# Reading a Binder Surface: A Small Helical Protein Against a Rho N-Terminal Domain

The target is a Rho termination factor N-terminal domain-containing protein from an unclassified Microbacterium. The structures here are models, and every effect on binding is an estimate drawn from them; none has been tested in the laboratory.

Target sequence: MTEQHIVSAAAVKVSIGAAGGNRVAAILRRGDVVPGGVATEQIERLLDRGLIEAVEVADASDDSEAVSIPEGDPSEEWTAKQLDAYAVAKGIDLGSGKNKAEKAAALLAVQQ

Starting binder, 75 residues: PSWRDVALETILELKKKYPDEKFRNSFMLLYIVARESRSKREFLDAAEDGYDDEEGNPEIREIYKKVIDRVKAFN

In silico complex, binder last:
Amino acid sequence: MTEQHIVSAAAVKVSIGAAGGNRVAAILRRGDVVPGGVATEQIERLLDRGLIEAVEVADASDDSEAVSIPEGDPSEEWTAKQLDAYAVAKGIDLGSGKNKAEKAAALLAVQQ
Amino acid sequence: PSWRDVALETILELKKKYPDEKFRNSFMLLYIVARESRSKREFLDAAEDGYDDEEGNPEIREIYKKVIDRVKAFN
């Protein structure tokens, strides 16, 4: 299950980007899903004003985001999502809190 | 005139006075919410959020404040 936020006002302007880096402004319209990368503080203000609403989005086919597992052995060149999909396919439990390098190393170690 | 008319007229006046590209997204937001909000309160809630989001940008905040103040003063 994934929790997301839906714009309930006519529009909102959000800032997307890393703190201290370049930020991109986006205007979202009623019914749009708020994308990732919006600051938690902005999300809280939007919720407090009633401009967005929290919704639970069923991930009935989130695996259907069609994460293609690349051929070959896992490596740091893979995305974290690809490494997770590989782990699931092989029945390997990576646990939580691992970055890409740690995931790739764990998967390679199991192969041995 | 309605609160919506007041908001739209104010936005158009300000666009003429503030032509710099840095204001464009704020005018676009204000225009959309002025057109599409279902009520004065919905408009003000969205506009005030835009004002709050521009902390550190006093020139941009001025645009939000002028529109908000004029719409609030409408009766």
């Amino acid at each position: 299950m994934t929790e997301q936020h839906i714009v309930s006002a006519a529009a909102v302007k959000v800032s997307i980007g890393a703190a201290g880096g370049n930020r991109v402004a986006a205007i979202l319209r009623r019914g749009d899903v708020v994308p990732g990368g919006v600051a938690t503080e902005q999300i809280e203000r939007l919720l407090d004003r009633g401009l967005i609403e929290a919704v639970e989005v069923a991930d009935a086919s989130d695996d259907s985001e069609a994460v293609s597992i690349p051929e070959g052995d896992p490596s740091e060149e893979w995305t974290a999502k690809q490494l997770d999909a590989y782990a699931v396919a092989k029945g390997i439990d990576l646990g939580s809190g691992k970055n890409k390098a740690e995931k790739a190393a764990a998967l390679l170690a199991v192969q041995q | 005139p309605s609160w919506r008319d007041v908001a739209l007229e104010t936005i158009l006046e300000l666009k003429k006075k503030y032509p710099d590209e840095k204001f464009r997204n704020s005018f676009m937001l204000l225009y959309i919410v002025a057109r599409e909000s279902r009520s004065k309160r919905e408009f003000l809630d969205a506009a005030e959020d835009g004002y709050d989001d521009e902390e550190g940008n006093p020139e941009i905040r001025e645009i939000y404040k002028k529109v908000i103040d004029r719409v609030k003063a409408f009766n």

The binder lays helices 2 and 3 across the target. From helix 2, Met28, Leu29, Ile32 and Val33 rest against a patch that includes target Ala11, Val12 and Ile27, while Glu36 forms a salt bridge with target Arg29. Helix 3 is strongly acidic: Glu42, Glu48, Asp52, Asp53 and Glu54 pair with target Lys13, Arg30, Arg45 and Arg49. Each mutant below is built on the running best, which at first is this design.

## 1. Positions 25, 28, 38 and 49

The mutations are glutamate in place of Asn25, phenylalanine in place of Met28, lysine in place of Arg38 and glutamate in place of Asp49. Asn25 only grazes the target near Lys13, Met28 sits on target Ile27, Arg38 lies against target Arg30 despite their matching charge, and Asp49 leans on target Arg49 and Leu51.

The mutant is about as good a predicted binder as the start, which stays the running best. Glu49 now forms salt bridges with target Arg45 and Arg49, Glu25 rests on target Lys13, and Phe28 keeps to Ile27. The added contacts bring no clear predicted gain, and they don't explain why.

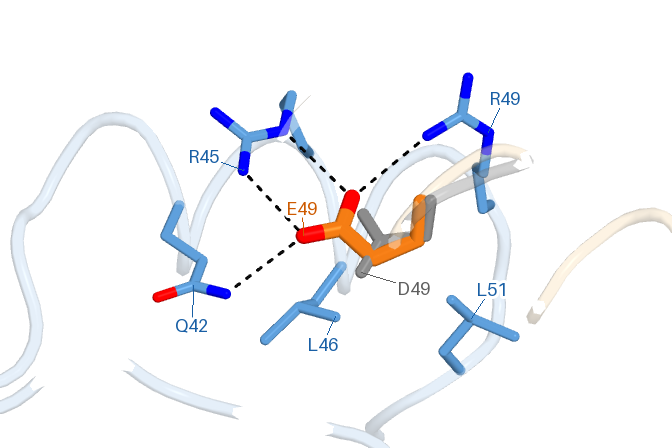
Glutamate (orange) in place of binder Asp49 (gray), beside target Gln42, Arg45, Leu46, Arg49 and Leu51 (blue). Here and below, any dashes link polar atoms that lie close in one sampled model; some don't hold up in repeat predictions, and the text doesn't count them.

## 2. Positions 28 and 52

Here glutamate stands in place of Met28 and glutamate in place of Asp52. Met28 covers target Ile27; Asp52 forms a salt bridge with target Arg49.

Again there is little to separate the two as predicted binders, and the running best is unchanged. Glu28 still lies against Ile27, and Glu52 keeps the salt bridge. Aspartate and glutamate carry the same charge, which probably explains the easy exchange at position 52.

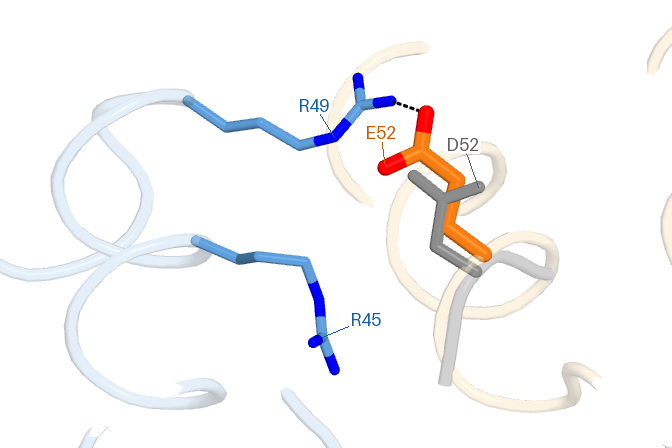
Glutamate in place of binder Asp52, with target Arg45 and Arg49.

## 3. Positions 38, 46, 48 and 52

This mutant has methionine in place of Arg38, glutamate in place of Ala46, leucine in place of Glu48 and glutamate in place of Asp52. Ala46 has only slight contact with target Ala11 and Leu51, while Glu48 and Asp52 both pair with target Arg49.

It is a poorer predicted binder, so the start remains the running best. Glu46 gains hydrogen bonds to the backbone of target Ala10 and Ala11, but Leu48 merely brushes Arg49. An uncharged leucine can't replace the lost salt bridge, a plausible contributor among four mutations.

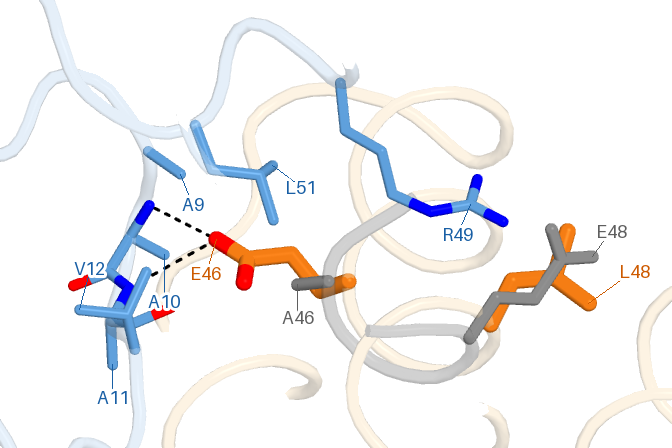
Glutamate in place of binder Ala46 and leucine in place of Glu48, near target Ala9, Ala10, Ala11, Val12, Arg49 and Leu51.

## 4. Positions 46 and 64

Methionine goes in place of Ala46 and phenylalanine in place of Tyr64. Ala46 is a small residue at the edge of target Ala11 and Leu51; Tyr64, on helix 4, just reaches target Lys13.

As a predicted binder this mutant is poorer, and the running best stands. Met46 covers target Ala9, Ala10, Ala11 and Leu51, yet Glu42 loses its hydrogen bond to the backbone of Ala10, and Phe64 has no lasting contact. Perhaps the larger side chain at 46 crowds its neighbors.

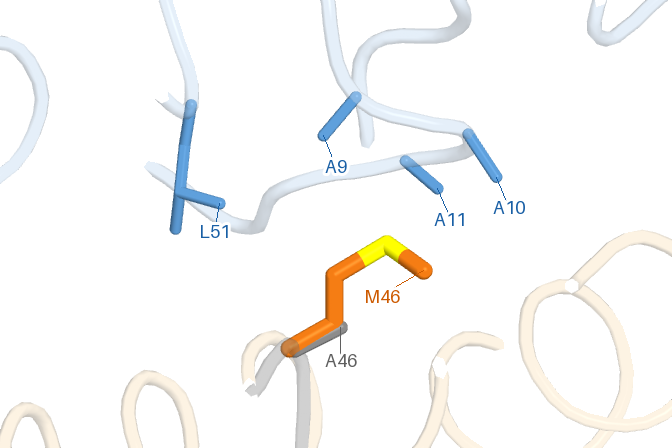
Methionine in place of binder Ala46, with the old binder laid onto the new pose, near target Ala9, Ala10, Ala11 and Leu51.

## 5. Positions 36, 38, 53 and 54

The mutations are alanine in place of Glu36, histidine in place of Arg38, tyrosine in place of Asp53 and serine in place of Glu54. Glu36 pairs with target Arg29, and its backbone hydrogen-bonds to target Arg30. Asp53 forms salt bridges with target Lys13 and Arg45, and Glu54 with Lys13.

The result is a far poorer predicted binder, and the start is kept. The model settles on no trustworthy pose, so new contacts can't be read. Removing three acids that face basic target residues is a likely cause, though their shares can't be separated.

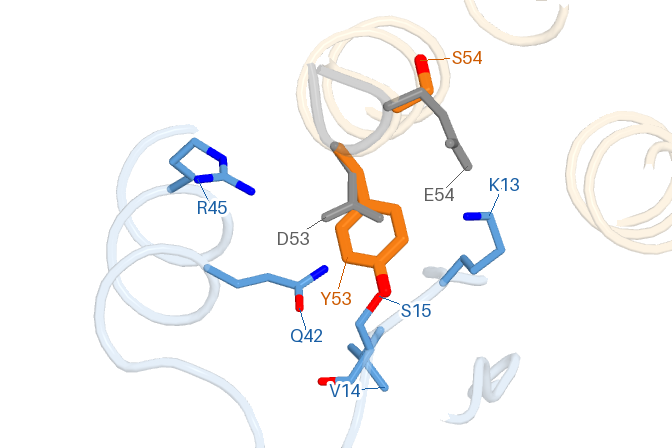
Tyrosine in place of binder Asp53 and serine in place of Glu54, laid onto the earlier pose, near target Lys13, Val14, Ser15, Gln42 and Arg45.

## 6. Positions 26, 37, 42 and 49

Methionine is placed in place of Ser26, threonine in place of Ser37, aspartate in place of Glu42 and lysine in place of Asp49. Ser26 and Ser37 make only marginal contact. Glu42 forms a salt bridge with target Arg30 and a hydrogen bond to the backbone of target Ala10; Asp49 rests on target Arg49 and Leu51.

This is a much poorer predicted binder, leaving the running best as it was. Without a dependable pose, the contacts can't be compared. Lysine at 49 would put positive charge near target arginines, which may contribute.

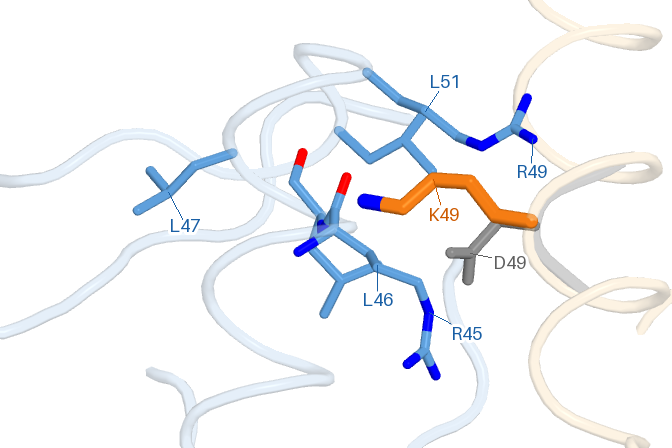
Lysine in place of binder Asp49, laid onto the earlier pose, near target Arg45, Leu46, Leu47, Arg49 and Leu51.

## 7. Positions 26, 29, 45 and 48

Asparagine comes in place of Ser26, phenylalanine in place of Leu29, tyrosine in place of Asp45 and methionine in place of Glu48. Leu29 covers target Ala11, Val12 and Lys13; Asp45 touches target Arg49 and Leu51 lightly; Glu48 pairs with Arg49.

The mutant is a better predicted binder and becomes the running best. Phe29 adds target Ile27 to its contacts, Asn26 hydrogen-bonds to Lys13, and Tyr45 rests on Arg49 and Leu51. Met48 gives up a salt bridge but still covers Arg49. The larger nonpolar and aromatic surface may outweigh that loss.

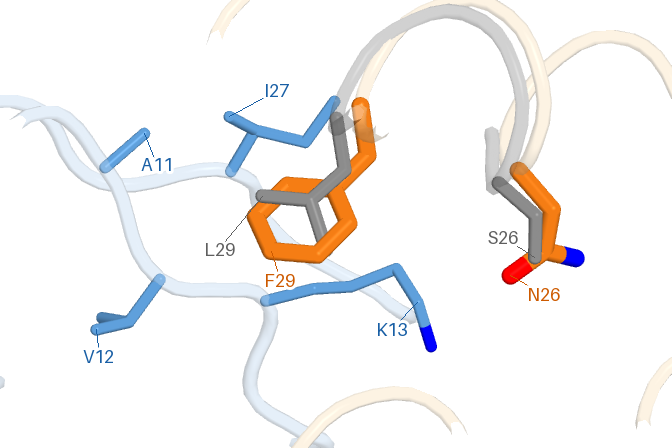
Phenylalanine in place of binder Leu29 and asparagine in place of Ser26, near target Ala11, Val12, Lys13 and Ile27.

## 8. Positions 37, 38, 52 and 53

On the new background, leucine is in place of Ser37, lysine in place of Arg38, glutamate in place of Asp52 and glutamate in place of Asp53. Ser37 skirts target Ala10, Asp52 pairs with target Arg49, and Asp53 pairs with target Lys13 and hydrogen-bonds to target Ser15.

Predicted binding is far poorer, and mutant 7 remains the running best. No reliable pose emerges. Three of the mutations preserve charge, so charge alone doesn't explain the fall, and nothing here isolates leucine at 37.

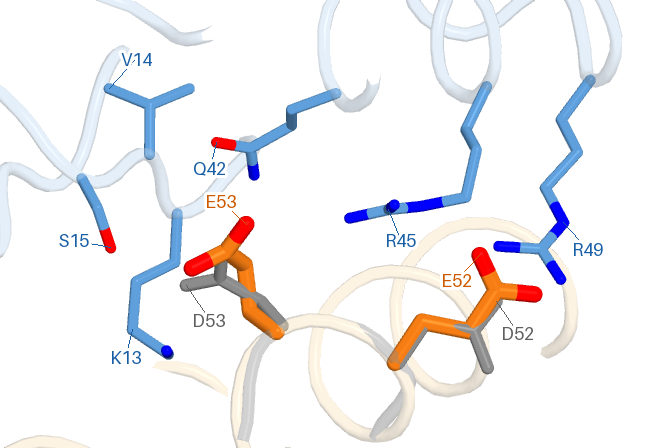
Glutamate in place of binder Asp53 and of Asp52, laid onto the earlier pose, near target Lys13, Val14, Ser15, Gln42, Arg45 and Arg49.

## 9. Positions 33 and 42

Glutamate goes in place of Val33 and arginine in place of Glu42. Val33 lies on target Ala11. Glu42 rests on target Ala9, hydrogen-bonds to the backbone of Ala10 and pairs with target Arg30.

A poorer predicted binder results, and the running best holds. Glu33 hydrogen-bonds to the backbone of Ala11, but Arg42 has only faint contacts, including target Ala9 and Leu51. Its positive charge can't form the old salt bridge with Arg30, a likely part of the loss.

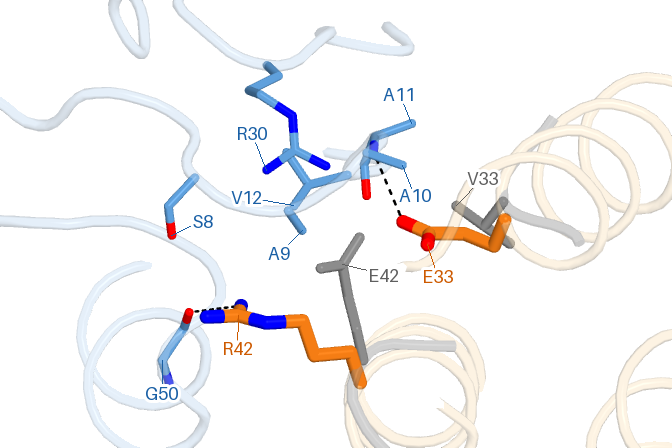
Arginine in place of binder Glu42 and glutamate in place of Val33, near target Ser8, Ala9, Ala10, Ala11, Val12, Arg30 and Gly50.

## 10. Positions 38, 45, 49 and 64

The mutations are glutamate in place of Arg38, aspartate in place of Tyr45, lysine in place of Asp49 and tryptophan in place of Tyr64. Arg38 sits by like-charged target Arg30, Tyr45 covers target Arg49 and Leu51, and Asp49 pairs with target Arg45 and Arg49. Tyr64 is peripheral.

This mutant is a far poorer predicted binder, so the running best doesn't move. Glu38 does gain a salt bridge with Arg30. But Asp45 hardly meets the target, Trp64 finds no stable contact, and Lys49 loses both salt bridges. The reversed charge at 49 is a reasonable suspect, though not an isolated one.

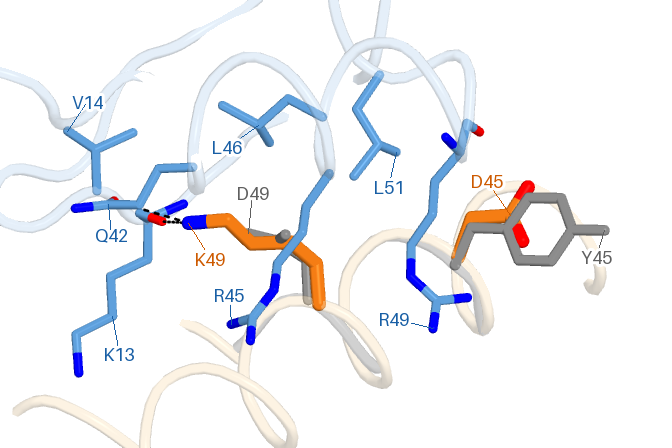
Lysine in place of binder Asp49 and aspartate in place of Tyr45, near target Lys13, Val14, Gln42, Arg45, Leu46, Arg49 and Leu51.

## 11. Positions 25 and 53

Methionine stands in place of Asn25 and glutamate in place of Asp53. Asn25 has slight contact with target Lys13, Ala25 and Ile27; Asp53 pairs with Lys13 and hydrogen-bonds to target Ser15.

The pair gives a better predicted binder, which is the new running best. Met25 now covers target Ala25, Ala26 and Ile27, while Glu53 exchanges Lys13 for a salt bridge with target Arg45. Methionine's greater nonpolar surface probably suits that patch, although the two mutations came together.

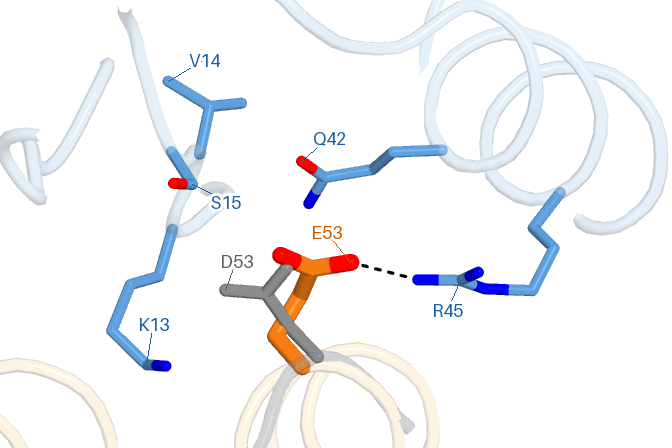
Glutamate in place of binder Asp53, near target Lys13, Val14, Ser15, Gln42 and Arg45.

## 12. Positions 25, 42, 46 and 48

Isoleucine is in place of Met25, histidine in place of Glu42, arginine in place of Ala46 and phenylalanine in place of Met48. Met25 covers target Ala25, Ala26 and Ile27; Glu42 pairs with target Arg30; Met48 rests on target Arg49.

Predicted binding drops far below the running best, which is retained. The pose shifts. Ile25 keeps its old contacts, but His42 and Phe48 hold none, and Glu36 loses its salt bridge with target Arg29. Losing acidic pairing at 42 may contribute.

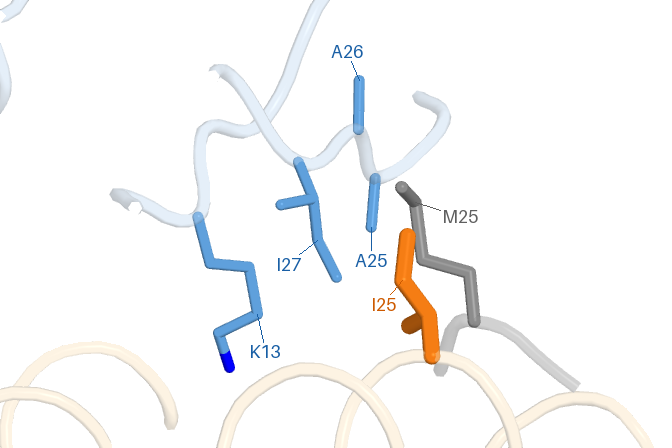
Isoleucine in place of binder Met25, near target Lys13, Ala25, Ala26 and Ile27.

## 13. Positions 37 and 52

Alanine comes in place of Ser37 and tyrosine in place of Asp52. Ser37 barely meets target Ala10, whereas Asp52 forms salt bridges with target Arg45 and Arg49.

The mutant and the running best are about equal as predicted binders, so mutant 11 is kept. Ala37 behaves like the serine, and Tyr52 lies against Arg45. That aromatic contact may offset the lost salt bridges.

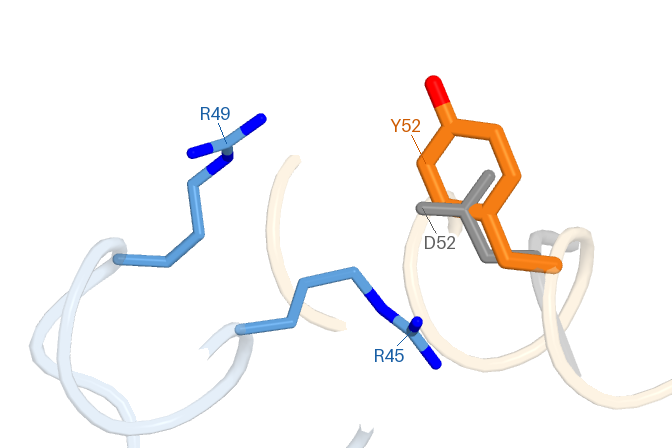
Tyrosine in place of binder Asp52, with target Arg45 and Arg49.

## 14. Positions 29, 32, 53 and 54

Leucine is in place of Phe29, asparagine in place of Ile32, valine in place of Glu53 and tyrosine in place of Glu54. Phe29 covers target Ala11, Val12, Lys13 and Ile27; Ile32 rests on target Arg29; Glu53 pairs with target Arg45 and Glu54 with Lys13.

It is a far poorer predicted binder, and the running best stays. Leu29 no longer reaches Ile27, and Val53 scarcely touches Arg45. Asn32 and Tyr54 hydrogen-bond to Arg29 and Lys13. Losing two acids probably weakens the charge match, but four mutations share the result.

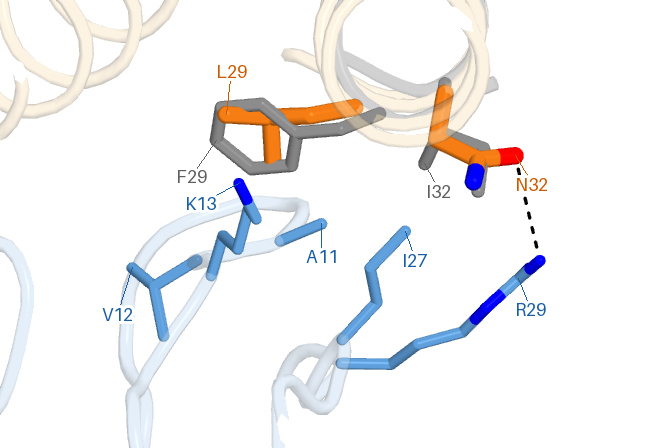
Leucine in place of binder Phe29 and asparagine in place of Ile32, near target Ala11, Val12, Lys13, Ile27 and Arg29.

## 15. Positions 28 and 54

Tyrosine is in place of Met28 and glycine in place of Glu54. Met28 lies on target Ile27; Glu54 pairs with target Lys13.

Together they make a poorer predicted binder, and the running best is unchanged. Tyr28 still covers Ile27, but Gly54 has no steady contact. Glycine has no charged side chain to meet Lys13, which is the more visible loss.

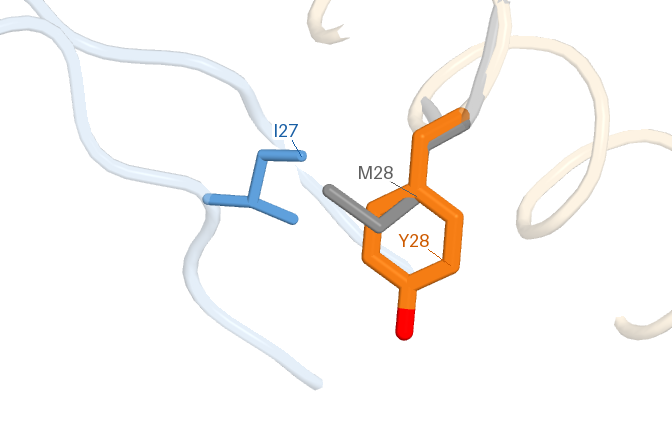
Tyrosine in place of binder Met28, beside target Ile27.

## 16. Positions 36, 46, 50 and 53

The mutations are tryptophan in place of Glu36, methionine in place of Ala46, glutamate in place of Gly50 and serine in place of Glu53. Glu36 pairs with target Arg29 and Glu53 with target Arg45; Ala46 and Gly50 are marginal.

This is a far poorer predicted binder, and mutant 11 is still the running best. Trp36 lies on Arg29, Met46 covers target Ala9, Ala10 and Ala11, and Glu50 pairs with target Lys13. Still, Ser53 can't form a salt bridge, and Glu42 loses its contacts with Ala9 and Ala10. Fewer acid-to-arginine pairs may outweigh the gains.

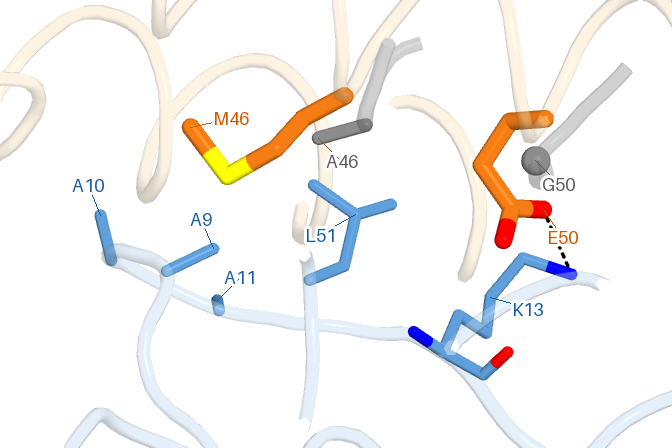
Methionine in place of binder Ala46 and glutamate in place of Gly50, near target Ala9, Ala10, Ala11, Lys13 and Leu51.

## 17. Positions 12, 13, 49 and 57

Arginine goes in place of Leu12, of Glu13 and of Asn57, and glutamate in place of Asp49. The first three positions have no steady target contact. Asp49 pairs with target Arg45 and Arg49, hydrogen-bonds to target Gln42 and rests on target Leu46.

The mutant is a better predicted binder and takes over as the running best. Glu49 keeps those contacts and adds Leu51, while Glu53 returns to target Lys13. Glutamate's extra length may help, but the three arginines still don't touch the target, and their effect is unresolved.

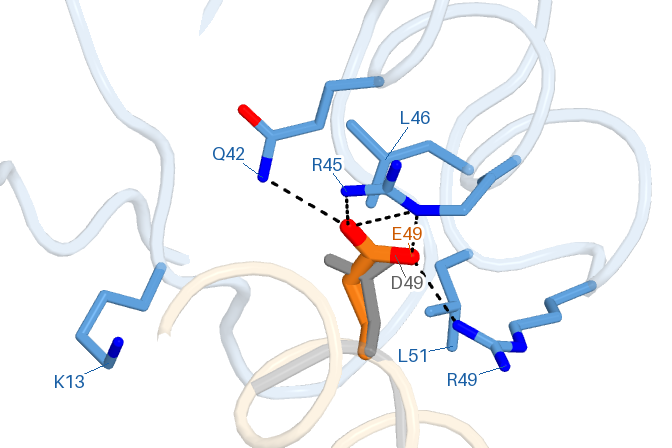
Glutamate in place of binder Asp49, near target Lys13, Gln42, Arg45, Leu46, Arg49 and Leu51.

## 18. Positions 25 and 42

Histidine is in place of Met25 and valine in place of Glu42. Met25 covers target Ala25, Ala26 and Ile27; Glu42 pairs with target Arg30 and hydrogen-bonds to the backbone of Ala10.

This is a poorer predicted binder, so the running best is kept. His25 retains only Ile27, and Val42 only skims target Ala9 and Leu51. Valine's lack of charge rules out the salt bridge, a probable part of the decline.

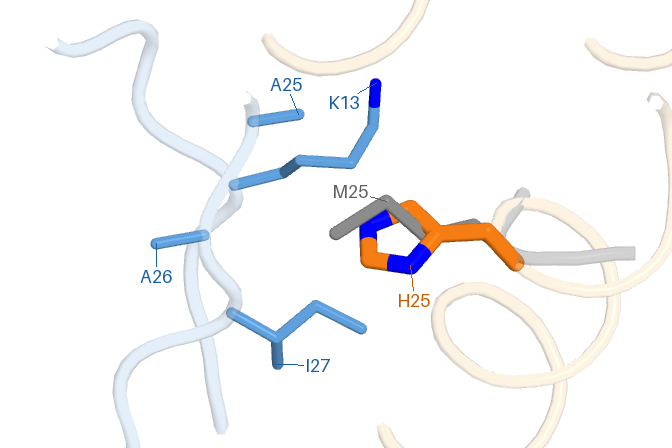
Histidine in place of binder Met25, near target Lys13, Ala25, Ala26 and Ile27.

## The overall best

Mutant 17 is the overall best, and a far better predicted binder than the start. It combines the mutations of mutants 7, 11 and 17.

Final binder: PSWRDVALETIRRLKKKYPDEKFRMNFMFLYIVARESRSKREFLYAAMEGYDEEEGRPEIREIYKKVIDRVKAFN

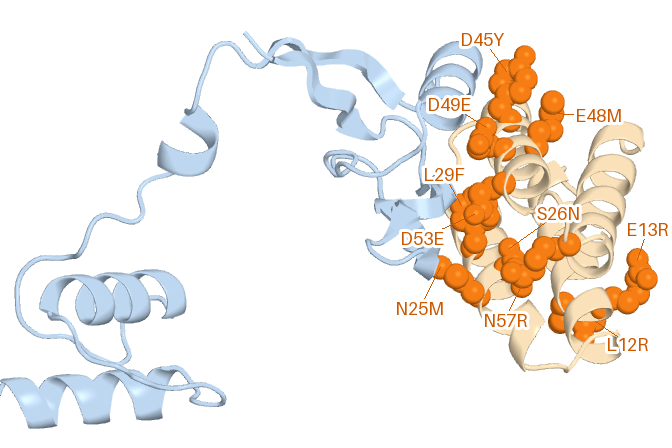
The whole final complex, target pale blue and binder pale orange, with side chains that differ from the start as orange spheres.

## What this target wants from a binder

The predictions favor a binder with two faces. On helix 2, nonpolar side chains suit the patch around target Ala11, Val12 and Ile27: methionine at 25, phenylalanine at 29, and the original isoleucine at 32 and valine at 33. Position 28 is more forgiving, since phenylalanine and glutamate both leave the prediction about level.

On helix 3, acids suit the target's basic residues. Glu42 looks most worth keeping: aspartate, arginine, histidine and valine all appear in poorer predicted binders, though never alone. Keep acids at 36, 53 and 54 as well. Position 49 favors an acid, and lysine there appears only in far poorer mutants. Position 52 tolerates glutamate or tyrosine in some settings. Tyrosine at 45 and methionine at 48 belong to the best design, so not every contact with Arg49 needs charge.

Avoid enlarging Ala46: glutamate, methionine and arginine all occur in poorer mutants, even while gaining contacts. Most of these lessons come from mutations made together, so they are leads for single-mutation tests, not settled rules.